Mutations in a nanobody against leucine carboxyl methyltransferase 1

The target is a eukaryotic leucine carboxyl methyltransferase 1.

Target sequence: MLQKKIKNSTSKPCNKVQTTTYEAASSKYSAVLKGYYNDPFLKYFVQKVESRSPLINRGYYSRVVALRQYIDLFFKSLDNAELIQLVNIGAGLDTIFFWTSERYKNVNYYELDFHELLIEKTDIINNAEELKKFLKYEETNINDKKKPKGLIDCTNYKMLPFNLNECGSIEQKLIDHNFDFSLPTLFLCECVLIYLEIQSSDILINILSDIMKNTSCIIVYEQVSRCVYIYIRGI

Starting nanobody, numbered sequentially along the chain: QVQLVESGGGLVQSGDSLRLSCTASGRLFSFPYMGWYRQAPGKRRELVADITIFGKTNYADSVKGRFTISRDNTKDTVYLQMNSLKPEDTAVYYCNAKDLLDKENYWGKGTQVTVSS

All structures and binding effects here are computed rather than measured, and may be mistaken.

(1) The predicted affinity conferred by R27M in CDR1 and L100V in CDR3 exceeds that of the starting nanobody. Binder position 27 has no stable contact before or after. Leu100 lies against target Gln69 and Tyr70, whereas the shorter Val100 meets Ala66 and Gln69 and hydrogen-bonds to Gln69 through its backbone. The nanobody shifts, bringing its Phe29 onto target Ser62, Ala66 and Tyr221 at the cost of contacts made by its Pro32, Lys56 and Leu101. Better seating of Phe29 may explain the gain, though neither mutation is tested alone. This mutant becomes the parent sequence.

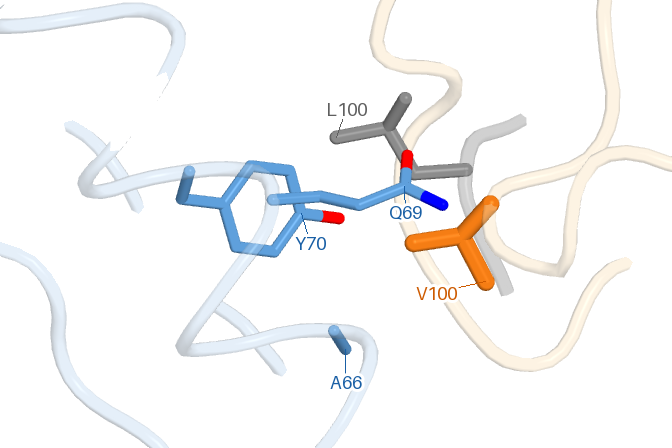
L100V beside target Ala66, Gln69 and Tyr70, with the old side chain in gray, the new one in orange and target residues in blue. The close-ups each come from a single predicted structure, whose polar contacts are dashed; the text goes by what most predictions agree on, which may be fewer bonds.

(2) Applied to this binder, Y33V in CDR1 and V100K in CDR3 are predicted to be detrimental to binding. Binder Tyr33 rests on target Leu73, a contact the smaller valine does not hold. Lys100 keeps the backbone hydrogen bond and packing with target Gln69 but leaves Ala66. Binder Lys56 regains target Ser77, which apparently does not make up for the lost nonpolar packing. The parent sequence stays.

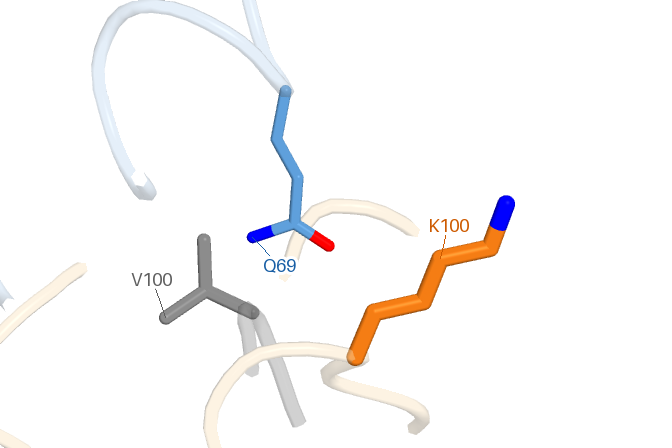
V100K near target Gln69, with the earlier binder laid onto the new pose.

(3) In the P32W mutant, the modelled interaction with the target is greatly weakened. Pro32, in CDR1, only grazes target Gln69 and Leu73, and with tryptophan there the nanobody cannot be placed reliably. The large indole may not fit, or the loop may depend on proline's rigidity, but there are no new contacts to judge by. Pro32 is retained.

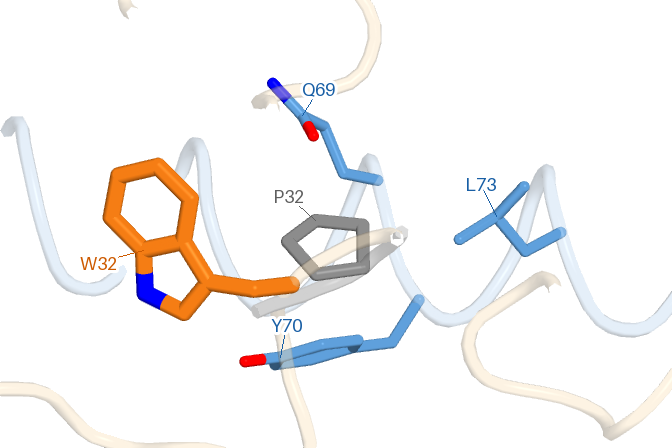
P32W laid onto the parent's pose, with target Gln69, Tyr70 and Leu73.

(4) With T52Q installed in CDR2, the nanobody is expected to be a superior binder. Thr52 hardly reaches target Leu73, while Gln52 packs against it and hydrogen-bonds to its backbone. The longer side chain seems to span the gap, offering methylenes to the leucine and an amide to the main chain. This mutation is made alone, so the gain is its own, and it joins the parent sequence.

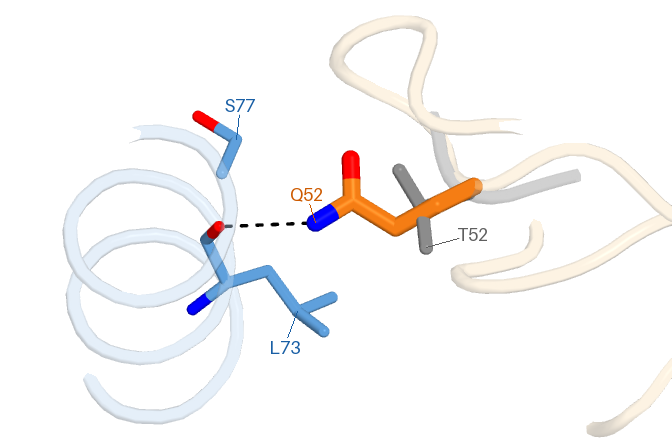
T52Q with target Leu73 and Ser77.

(5) The computed affinity conferred by S30L in CDR1 and V100P in CDR3 trails that of the parent sequence. Binder Leu30 preserves the backbone hydrogen bond to target Tyr70 and adds contact with Ile230. Pro100, however, only brushes target Val65 and Gln69, giving up valine's packing on Ala66 and Tyr70 and its backbone bond to Gln69. Binder Phe54 also loses target Leu186. Proline has no amide hydrogen and constrains the loop, making it a plausible cause, though the leucine may contribute. Neither mutation is kept.

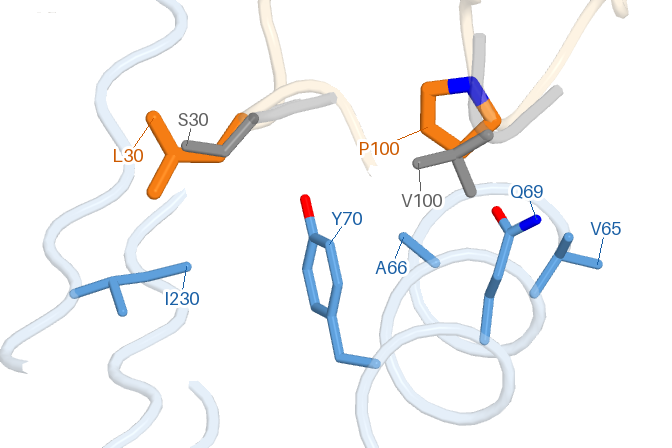
V100P and S30L with target Val65, Ala66, Gln69, Tyr70 and Ile230.

(6) Applied together, F54Y in CDR2 and L101R in CDR3 are predicted to be highly detrimental to binding. In the parent, Phe54 sits in a hydrophobic pocket formed by target Tyr70, Leu73, Phe74, Leu186, Cys217, Ile219 and Ile232, while Leu101 lies on target Ser62 and Val65. The mutant yields no dependable binding geometry. Both mutations bring polar groups to largely nonpolar surfaces, so either could be responsible, and both are dropped.

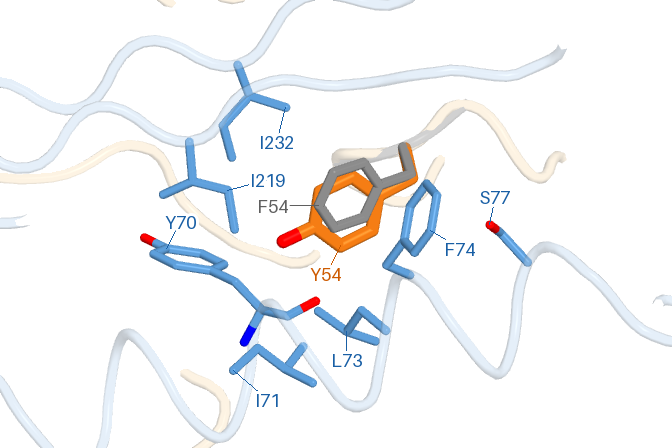
F54Y laid onto the parent's pose, among target residues including Tyr70, Leu73, Phe74, Ile219 and Ile232.

(7) In the mutant combining S30K and F54Y, the predicted interaction is much weaker. No trustworthy pose emerges, so the fate of the backbone bond from binder position 30 to target Tyr70 is unknown. F54Y is shared with the previous mutant, which suggests that the pocket tolerates an added hydroxyl poorly, although the lysine may also do harm. The parent sequence is unchanged.

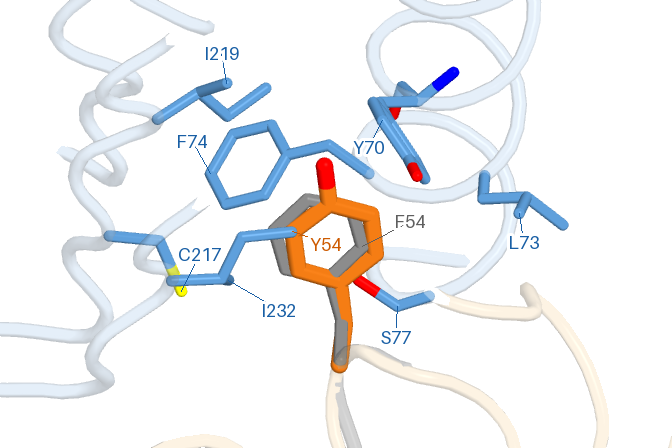
F54Y superimposed on the parent's pose, with target Tyr70, Leu73, Phe74, Cys217 and neighbors.

(8) With F54E installed, the nanobody is expected to be a far inferior binder. A carboxylate replaces the ring that occupies the target's hydrophobic pocket, and the complex again has no reliable arrangement. Lost aromatic packing and the cost of stripping water from a charge are the likely reasons. As a lone mutation, this shows that position 54 can by itself decide the prediction. Phe54 stays.

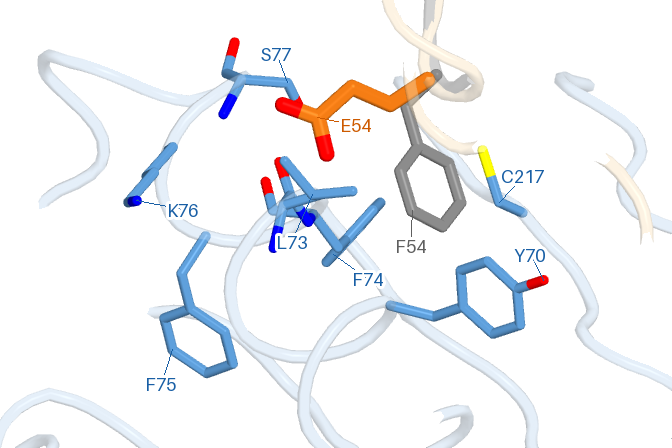
F54E laid onto the parent's pose, near target Tyr70, Leu73, Phe74, Ser77 and Cys217.

(9) The predicted affinity conferred by S30A in CDR1, with L101F and N105D in CDR3, exceeds that of the parent sequence. Binder Ala30 keeps the backbone bond to target Tyr70, and Phe101 extends leucine's coverage of target Ser62 and Val65 to Ala66. Position 105 makes no lasting contact in either form. Elsewhere, binder Leu28 now packs on target Cys227 and forms backbone-to-backbone hydrogen bonds with Cys227 and Val228. Binder Phe29, Ile53 and Phe54 lose target Ile230, Ile232 and Leu186, respectively. The backbone pairing and broader ring plausibly outweigh these losses, but no single mutation can be credited. All three enter the parent sequence.

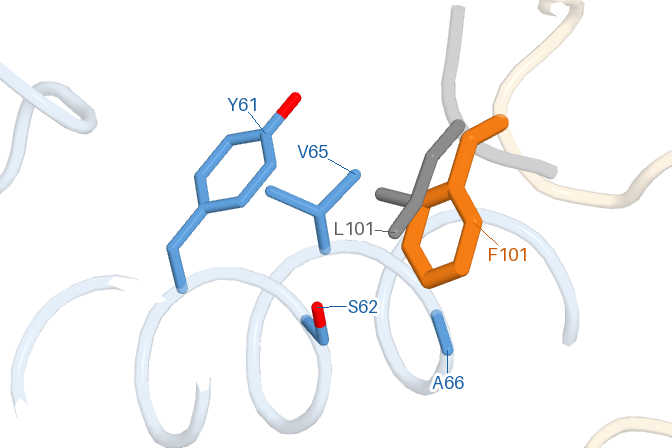
L101F with target Tyr61, Ser62, Val65 and Ala66.

(10) Applied to this parent, Q52V is predicted to be detrimental to binding. Val52 still touches target Leu73, but its side chain cannot hydrogen-bond to that residue's backbone. Binder Leu28 also loses its hold on target Cys227 and Val228. Valine and threonine are both short and branched, and both fall behind glutamine, suggesting that this position rewards reach and a hydrogen-bonding tip. Gln52 is retained.

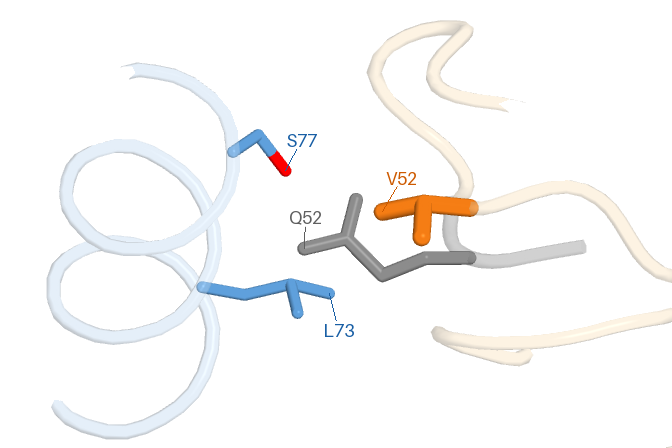
Q52V with target Leu73 and Ser77.

(11) In the mutant carrying M27Y, A30G and F54I, the computed interaction is greatly weakened. Binder Met27 skims target Ser225 and Arg226, whereas Tyr27 finds no steady partner. Gly30 keeps the backbone bond to target Tyr70. Ile54 holds target Phe74 and Cys217 but loses Tyr70, Leu73, Ile219 and Ile230. In CDR1, Leu28 and Phe29 lose target Val228, and Pro32 leaves Leu73. Isoleucine probably underfills the pocket despite being hydrophobic, and glycine may loosen the loop. None of these mutations is carried forward.

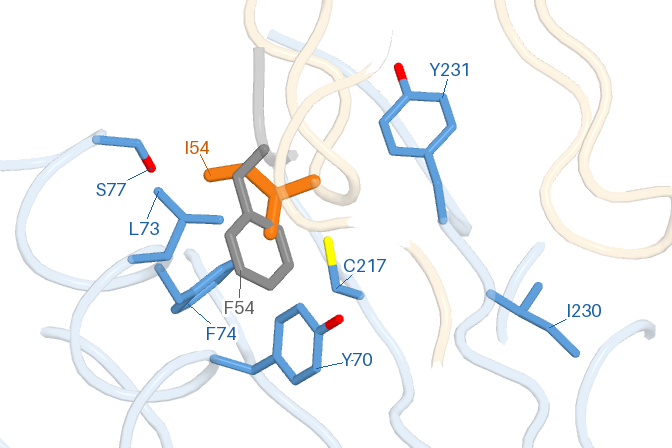
F54I with target Tyr70, Leu73, Phe74, Cys217, Ile230 and neighbors.

(12) With M27R and A30M installed in CDR1, the nanobody is expected to be an inferior binder. Arg27 lacks even methionine's light touch on the target. Met30 keeps the backbone bond to target Tyr70 and reaches Ile230 and Ile232, and binder Ile53 and Phe54 also gain Ile232. However, binder Leu28 loses its backbone bonds to target Cys227 and Val228, and Phe29 leaves Cys227. Bulk at position 30 may displace the loop, trading backbone pairing for less useful packing, though the effect of Arg27 cannot be separated. The parent sequence stands.

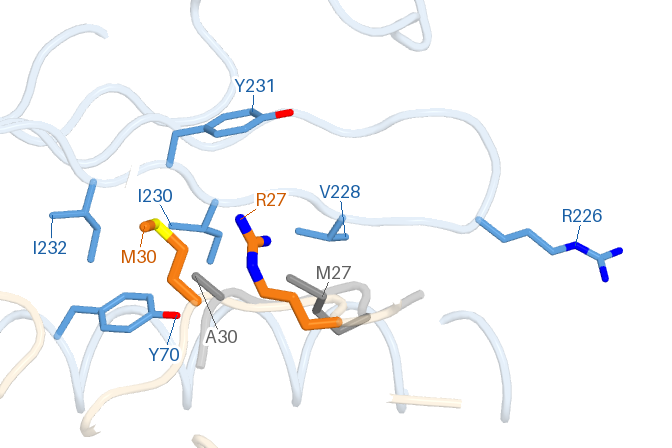
A30M and M27R with target Tyr70, Arg226, Val228, Ile230, Tyr231 and Ile232.

(13) The modelled affinity conferred by L28I in CDR1, with F54Y and K56N in CDR2, falls far below that of the parent sequence. In the parent, Leu28 pairs with target Cys227 and Val228, and Phe54 fills the pocket. Binder Lys56 forms a salt bridge with target Asp79 and a hydrogen bond to the backbone of Lys76. The mutant cannot be positioned with confidence. Tyrosine is again suspect, but the short, neutral asparagine cannot supply a salt bridge, and isoleucine may disturb the backbone pairing. All three are discarded.

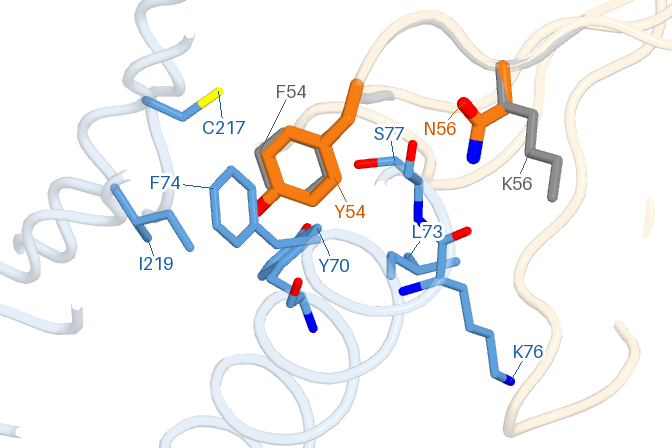
F54Y and K56N laid onto the parent's pose, near target Tyr70, Leu73, Phe74, Lys76 and Cys217.

(14) Applied alone, F54V is predicted to be severely detrimental to binding. Of the target residues that surround Phe54, valine keeps only Ile230. The nanobody shifts, and its Leu28 loses the packing on target Cys227 and the backbone bonds to Cys227 and Val228. A small hydrophobic side chain appears unable to anchor CDR2, with effects that spread to CDR1. The mutation is not kept.

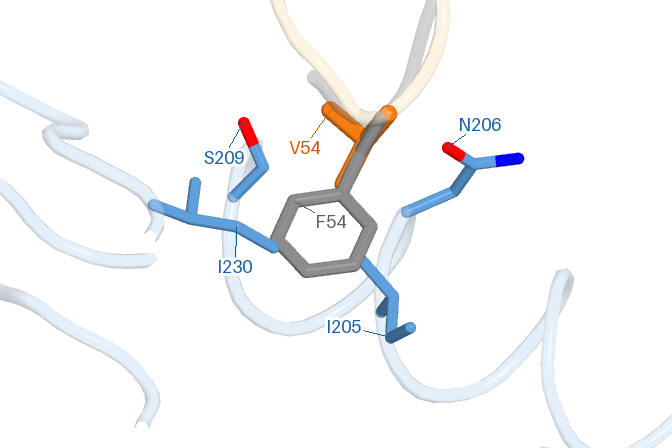
F54V with target Ile205, Asn206, Ser209 and Ile230, with the earlier binder laid onto the new pose.

The best design is mutant 9, which carries R27M, S30A, T52Q, L100V, L101F and N105D. It is predicted to bind far better than the starting nanobody, and its interface is modelled with confidence.

Final sequence: QVQLVESGGGLVQSGDSLRLSCTASGMLFAFPYMGWYRQAPGKRRELVADIQIFGKTNYADSVKGRFTISRDNTKDTVYLQMNSLKPEDTAVYYCNAKDVFDKEDYWGKGTQVTVSS

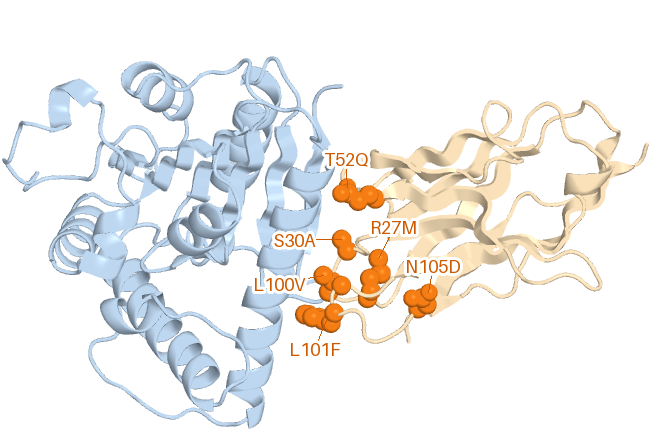
The whole final complex, with the target in pale blue, the binder in pale orange and side chains that differ from the start as orange spheres.

Above all, the predictions favor phenylalanine at binder position 54, seated among target Tyr70, Leu73, Phe74, Cys217, Ile219 and Ile230. Around target Leu73 they favor Pro32, Tyr33 and a long hydrogen-bonding side chain such as Gln52. Along the target helix from Ser62 to Tyr70, the preferred design uses nonpolar residues: compact Val100 and aromatic Phe29 and Phe101. It also has a small residue at position 30 and pairs the Leu28 backbone with target Cys227 and Val228. Salt bridges join binder Lys56 to target Asp79, and binder framework Asp76 to target Arg226.

The predictions most clearly disfavor glutamate or valine at binder position 54 and tryptophan at 32, and less severely valine at 52. Tyrosine or isoleucine at 54, bulky residues at 30, valine at 33, lysine or proline at 100 and arginine at 101 also look unfavorable, although each is seen only alongside other mutations.